Antibody Fv variants against the RNA-binding protein Hfq

The binder covers a patch of Bacillota Hfq made of neighbouring strands, a small loop and part of a helix, where aromatic side chains lie among polar groups and accessible backbone.

Target sequence: MSKSINIQDTFLNHLRKDSVPVTVYLTNGFQIRGVVRAFDNFTIVIESEGRQQMIYKHAISTFTPQRSISLMPDSGAES

Starting Fv: VH: EVTLKESGPALVKPTQTLTLTCTFSGFSLSSGGYGVGWIRQPPGKALEWLANIFANHPNLYNPSLKNRLTISKDTSKNQVVLTMTNMDPVDTATYYCARFDNTQRAVWGQGTMVTVSS VL: DIQMTQSPSSLSASVGDRVTITCLASEDISLFLAWYQQKPGKAPKLLIYAASNLESGVPSRFSGSGSGTDYTLTISSLQPEDFATYYCQQLLKPPFTFGGGTKVEIK

In silico complex, binder last:
Amino acid sequence: MSKSINIQDTFLNHLRKDSVPVTVYLTNGFQIRGVVRAFDNFTIVIESEGRQQMIYKHAISTFTPQRSISLMPDSGAES
Amino acid sequence: EVTLKESGPALVKPTQTLTLTCTFSGFSLSSGGYGVGWIRQPPGKALEWLANIFANHPNLYNPSLKNRLTISKDTSKNQVVLTMTNMDPVDTATYYCARFDNTQRAVWGQGTMVTVSS
Amino acid sequence: DIQMTQSPSSLSASVGDRVTITCLASEDISLFLAWYQQKPGKAPKLLIYAASNLESGVPSRFSGSGSGTDYTLTISSLQPEDFATYYCQQLLKPPFTFGGGTKVEIK
Repeated sequence: MSKSINIQDTFLNHLRKDSVPVTVYLTNGFQIRGVVRAFDNFTIVIESEGRQQMIYKHAISTFTPQRSISLMPDSGAES
Repeated sequence: EVTLKESGPALVKPTQTLTLTCTFSGFSLSSGGYGVGWIRQPPGKALEWLANIFANHPNLYNPSLKNRLTISKDTSKNQVVLTMTNMDPVDTATYYCARFDNTQRAVWGQGTMVTVSS
Repeated sequence: DIQMTQSPSSLSASVGDRVTITCLASEDISLFLAWYQQKPGKAPKLLIYAASNLESGVPSRFSGSGSGTDYTLTISSLQPEDFATYYCQQLLKPPFTFGGGTKVEIK
């Protein structure tokens, strides 16, 4: 378990794991609506209408999840 | 088929306000992932971006012209309107409207020449 | 503002030549780049979007490449109808600046 919280990774992992719908606002004024499927240090893959787009994080202004998410790591309890 | 056509005066006097209309077909600005922008080109010179309008995002303006430009839309008429105040002879150019999408694909109108002269 | 430095400003080439045009951005534009062809008296026409994607109906002799700050348009075998001025535009963030243009003349 990490000794620190990486807010970006925690945020993106939660969105990916729960398939939380997001709106990605780009620096050029356009939007992409979809679900985070993957990401690394530089890119995010969004699935929208059955198609995937890789977006460089440099081109993103903000994410807006459709619902609130927790920024704390999951406690790991399983049913 | 996507088409865009610019209309407005061919001649404007210095200090007057220019009003240009972009009438388009084949897409909508009421919703969706498109934007309409205005670009100008002085005779024999490079292209200069002016403004963009979107369905669901604040307007974007070239900061070098920020106090002179207003862009608006009438989605029921498939029209975008650009106004530019305090025209000067250096603003003589061909003015284009263009549709952009989120993959940087543009479709251009034919352009309209605007001359600013006494 | 992102400056787009396009080179060369003009060139002359023969039919069949490989032609290369470059655009340098003053900062990383992450593939948010389009290439346009403009013939005299006409509106610009999209050739390449998102740095490397060929627009429908554009001949396959046109190609785009590059990443980060360095981008290239290549015409693999110049044809007489390719006489035109070519422009790049960054579409990452406003102002959406254009390169200064490259005029291609056929010898």

Numbering runs sequentially along each chain and follows no antibody scheme. All structures and outcomes here come from computation, with nothing measured by experiment.

At the start, the heavy chain covers target Gly29, Phe30 and Ile32, while the light chain meets target Thr27 and Asn28 in the loop, Tyr56 on a strand, and His58 and Ala59 in the helix. Each trial mutates the reference, meaning the best design so far, and is compared with it.

1. Light-chain S30Y comes out ahead in the prediction and becomes the reference. In CDR-L1, the serine lies against target Tyr56 and hydrogen-bonds to target His58. Tyrosine gives up that bond and rests against both rings, which suggests that broad aromatic contact is worth more here than a small polar link.

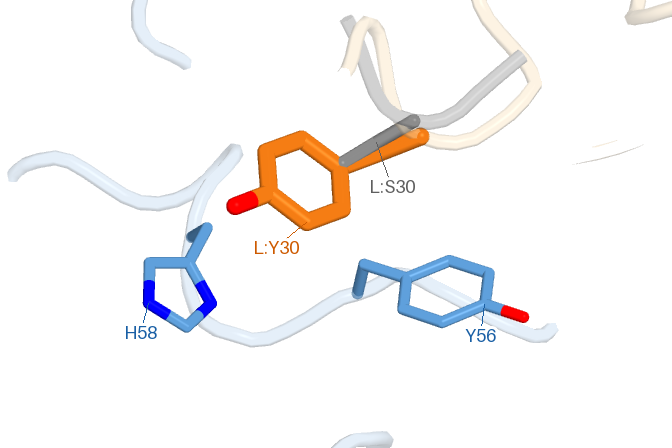
Light-chain S30Y beside target Tyr56 and His58, with the old side chain gray, the new one orange and target residues blue. Here and below, any dashes link polar atoms that lie close in one sampled model; the description keeps to bonds found in a majority of the models.

2. Light-chain L92S falls far behind and is dropped. This CDR-L3 leucine touches target Ala59, and its backbone hydrogen-bonds to target Thr27 and Asn28. Serine only grazes Asn28. Across the interface, heavy-chain Asn102 loses target Phe30 and the bond it makes in the reference to the target Gln31 backbone, although heavy-chain Tyr34 and Gln104 find new contacts. The leucine side chain probably holds its own backbone in position to bond.

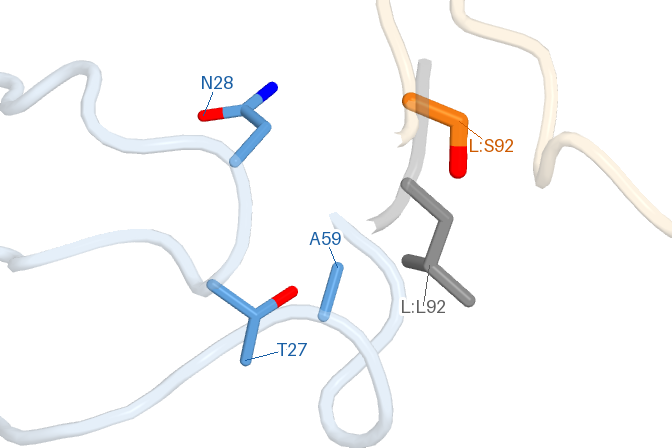
Light-chain L92S with target Thr27, Asn28 and Ala59.

3. The prediction puts light-chain F32Y behind, so phenylalanine stays. The original CDR-L1 ring sits against target Leu26 and Ala59, whereas tyrosine keeps only Ala59. The bond from the light-chain Leu91 backbone to target Asn28 disappears, as does the one from heavy-chain Asn102 to target Gln31. A hydroxyl seems to fit this nonpolar spot poorly.

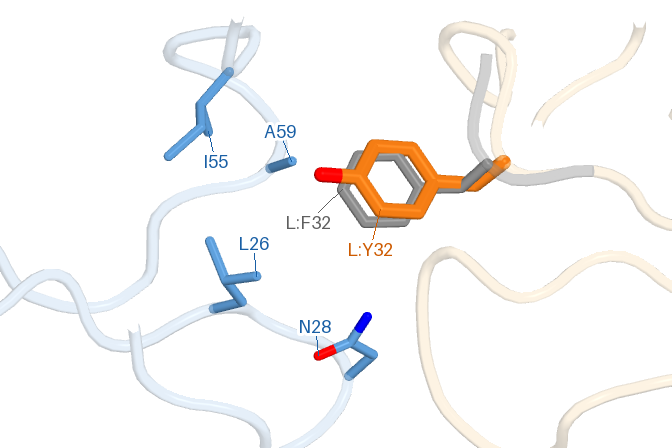
Light-chain F32Y among target Leu26, Asn28, Ile55 and Ala59.

4. Heavy-chain F54M comes out far behind and is not kept. Both side chains reach from CDR-H2 onto target Gly29 and Phe30, so the contacts alone do not explain the gap. Glycine leaves the strand backbone exposed, and a rigid, flat ring may cover it better than a flexible thioether.

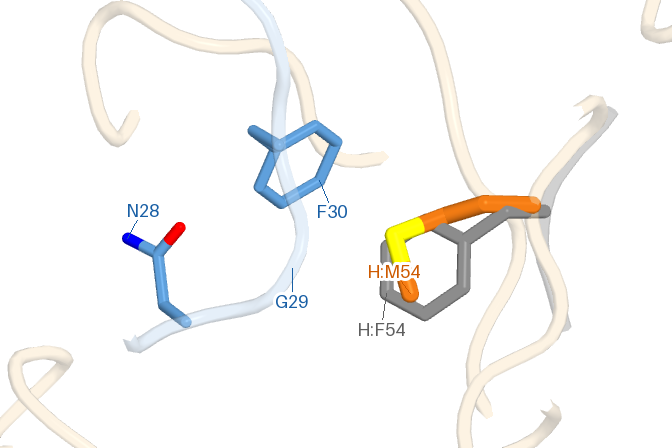
Heavy-chain F54M over target Asn28, Gly29 and Phe30.

5. With heavy-chain H57S the design comes out behind, and the reference holds. The CDR-H2 histidine rests on target Gly29. Serine instead hydrogen-bonds to that residue's backbone and to target Gln31, and further contacts form elsewhere. However, heavy-chain Asn102 loses target Gln31 and Ile32, and light-chain Leu91 loses its bond to target Asn28. The new polar links apparently fail to repay those losses.

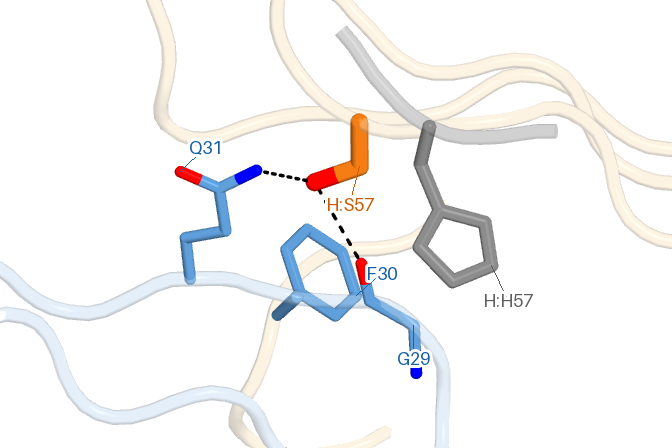
Heavy-chain H57S near target Gly29, Phe30 and Gln31.

6. Heavy-chain G32Y moves ahead in the prediction and is carried forward. Glycine at this CDR-H1 position has no lasting contact with the target, while tyrosine lies against target Gln31 and Arg33. These long polar side chains offer methylenes and flat end groups to a ring, so the gain plausibly comes from covering more of the strand.

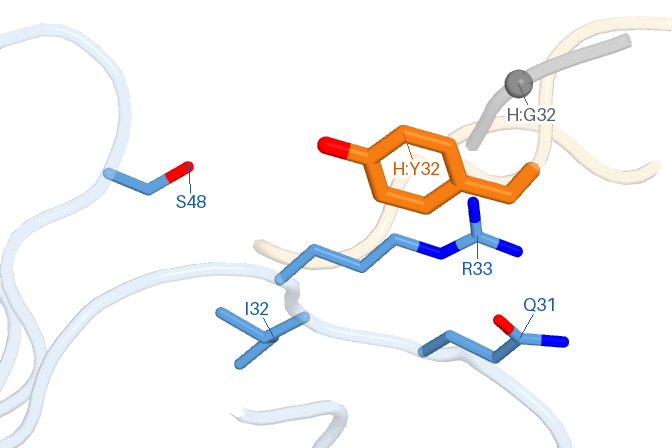
Heavy-chain G32Y with target Gln31, Ile32, Arg33 and Ser48.

7. Heavy-chain F54Y lands far behind the new reference and is discarded. Tyrosine still covers target Gly29 and Phe30 and adds a hydrogen bond to the target Asn28 backbone. Heavy-chain Tyr32 and Asn56 gain bonds too. Yet heavy-chain Asn102 lets go of target Gln31 and Ile32, and light-chain Leu91 of target Asn28. Accommodating the hydroxyl may shift both CDR3 loops off their preferred contacts.

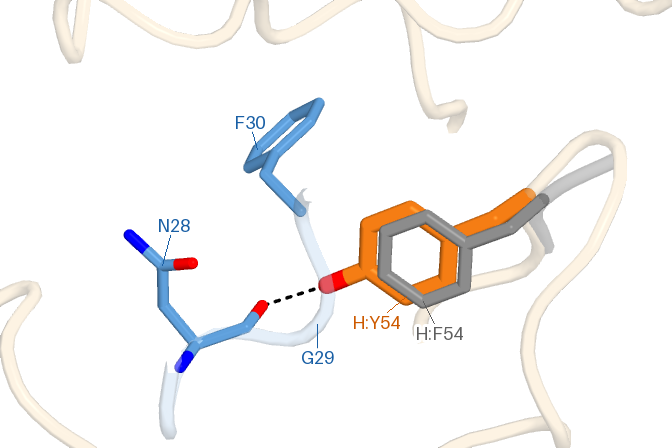
Heavy-chain F54Y beside target Asn28, Gly29 and Phe30.

8. Heavy-chain F54V comes out far behind, leaving phenylalanine in place. The variant cannot be placed reliably on the target, so its contacts are unknown. A short, branched side chain probably cannot span target Gly29 and Phe30 as the ring does.

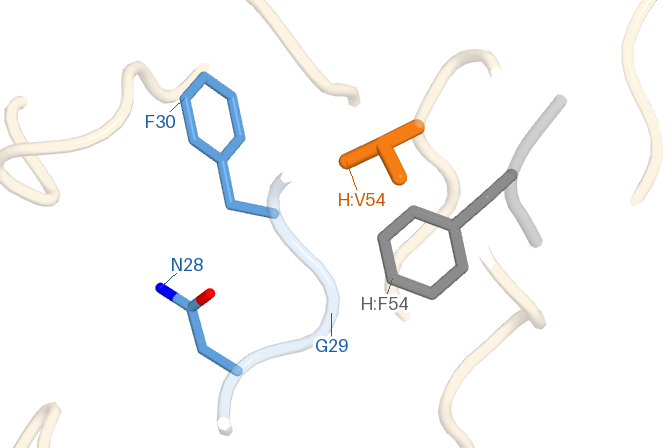
Heavy-chain F54V with target Asn28, Gly29 and Phe30.

9. The prediction places heavy-chain Y34D far behind, and it is set aside. The CDR-H1 tyrosine only brushes target Phe30, and aspartate makes no stable contact. Heavy-chain Gln104 takes over from Asn102 against target Phe30, and the bonds from heavy-chain Asn102 to target Gln31 and from light-chain Leu92 to target Thr27 are lost. The tyrosine may support neighbouring binder loops in a way a charged residue cannot.

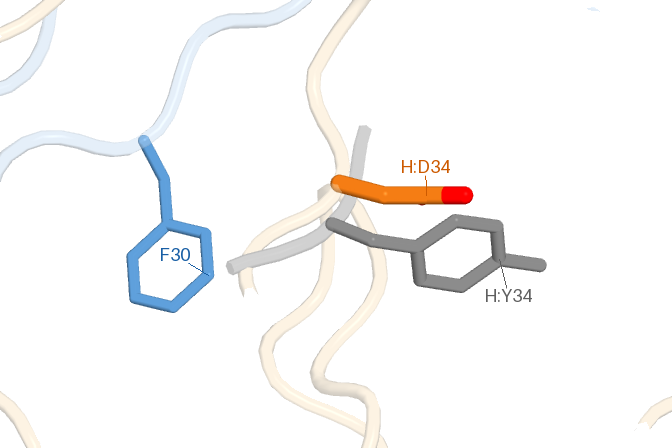
Heavy-chain Y34D near target Phe30.

10. Light-chain Y30W comes out behind, so tyrosine is retained. Either ring meets target Tyr56 and His58, and no lost contact accounts for the result. The indole may simply be bulkier than this site prefers.

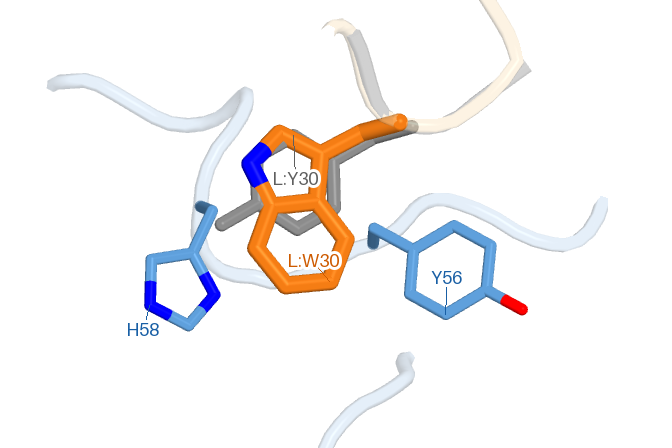
Light-chain Y30W beside target Tyr56 and His58.

11. Light-chain F32H ends far behind in the prediction and is dropped. Phenylalanine contacts target Leu26 and Ala59, but the histidine variant yields no dependable binding arrangement. Together with the tyrosine result, this suggests that the position tolerates polarity poorly, even in a ring.

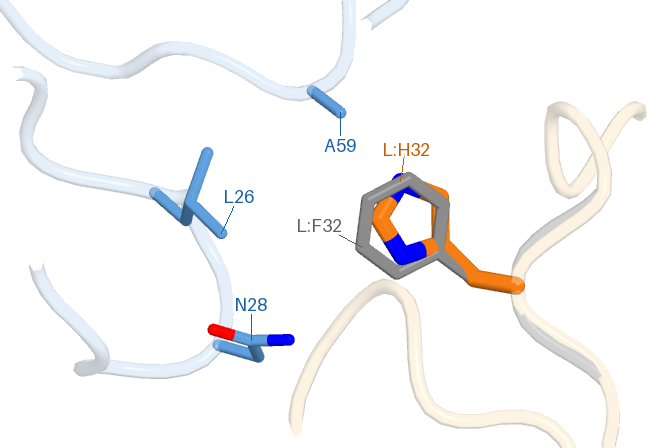
Light-chain F32H laid onto the reference pose, with target Leu26, Asn28 and Ala59.

12. Light-chain Y30F comes out about level, and the reference keeps its tyrosine. Phenylalanine preserves the contacts with target Tyr56 and His58. The six-membered ring therefore appears to do the work, with little help from the hydroxyl.

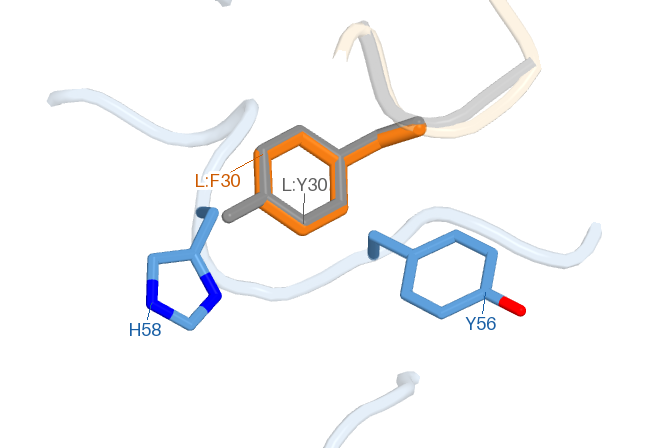
Light-chain Y30F with target Tyr56 and His58.

13. Heavy-chain G33L comes out ahead and joins the reference. Like glycine, leucine makes only glancing contact with target Phe30, so the interface offers no clear explanation. Replacing a flexible glycine might steady CDR-H1 next to heavy-chain Tyr32.

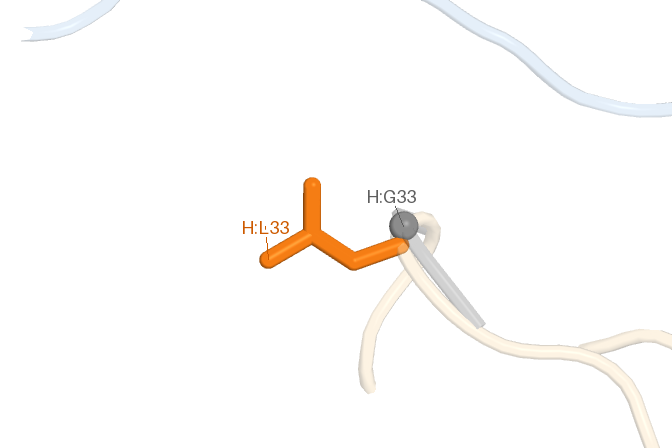
Heavy-chain G33L, with no target residue near enough to draw.

14. Heavy-chain D101W puts the design far behind and is not adopted. The CDR-H3 aspartate scarcely reaches target Phe30, and with tryptophan the modelled complex is too uncertain to read. The added bulk or lost charge could distort the loop between heavy-chain Phe100 and Asn102, which both contact that target ring.

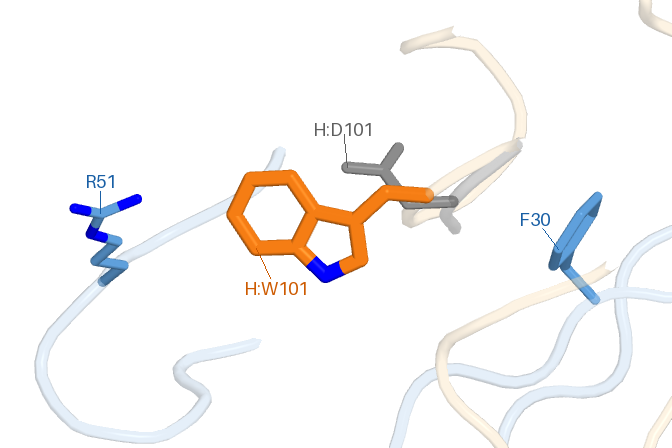
Heavy-chain D101W laid onto the reference pose, with target Phe30 and Arg51.

15. Heavy-chain N56S is roughly level in the prediction, so asparagine remains. Both residues sit in CDR-H2 at the fringe of target Gln31, consistent with a peripheral position that accepts either small polar side chain.

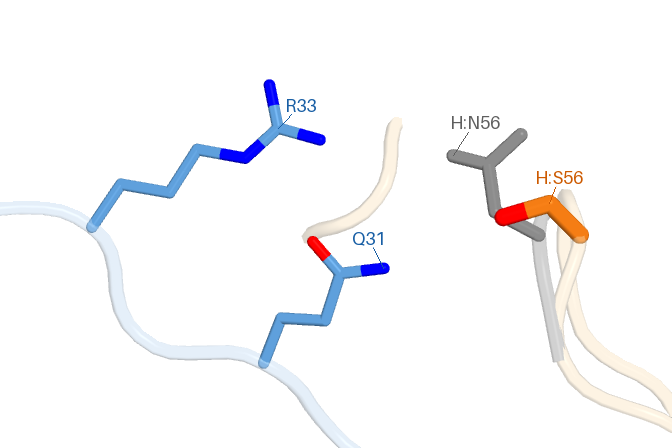
Heavy-chain N56S near target Gln31 and Arg33.

16. Heavy-chain Y34R comes out behind, and the reference is unchanged. Arginine skims target Phe30 much as tyrosine does, leaving the cause unclear. Its long side chain may replace some of the ring's structural support, which would fit a smaller setback than with aspartate.

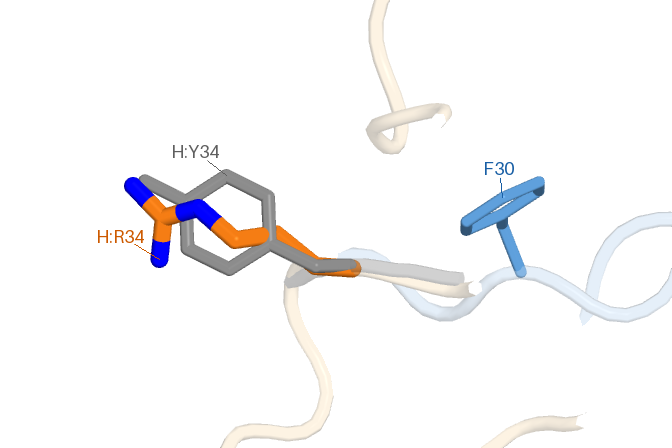
Heavy-chain Y34R beside target Phe30.

The best design overall combines heavy-chain G32Y/G33L with light-chain S30Y. It comes out far ahead of the start in the prediction, and its interface is modelled with confidence.

Final Fv: VH: EVTLKESGPALVKPTQTLTLTCTFSGFSLSSYLYGVGWIRQPPGKALEWLANIFANHPNLYNPSLKNRLTISKDTSKNQVVLTMTNMDPVDTATYYCARFDNTQRAVWGQGTMVTVSS VL: DIQMTQSPSSLSASVGDRVTITCLASEDIYLFLAWYQQKPGKAPKLLIYAASNLESGVPSRFSGSGSGTDYTLTISSLQPEDFATYYCQQLLKPPFTFGGGTKVEIK

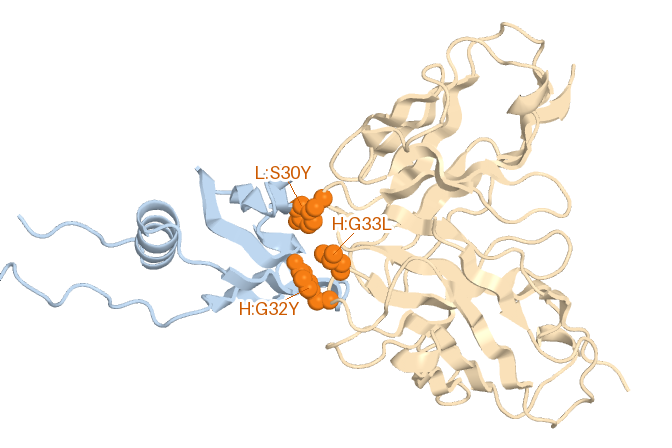
The whole final complex, with Hfq pale blue, the binder pale orange and the side chains that differ from the start as orange spheres.

The predictions favor a binder that covers the target strand from Gly29 to Arg33 with rings. Heavy-chain position 54 prefers phenylalanine by a wide margin over methionine, tyrosine or valine. Around it, heavy-chain His57 lies on target Gly29, heavy-chain Phe100 on target Phe30, and heavy-chain Tyr32 on target Gln31 and Arg33, while heavy-chain Asn102 bonds to the strand's backbone. Heavy-chain Leu33, Tyr34 and Asp101 are favored over the alternatives tried despite little direct contact.

In the light chain, the predictions favor tyrosine or phenylalanine at position 30 against target Tyr56 and His58, phenylalanine at 32 against target Leu26 and Ala59, and leucine at 92, whose backbone joins that of light-chain Leu91 in bonding to the target loop. They disfavor polar rings at light-chain 32, tryptophan at light-chain 30 or heavy-chain 101, charge at heavy-chain 34, and new hydrogen bonds that come at the expense of existing packing and backbone bonds.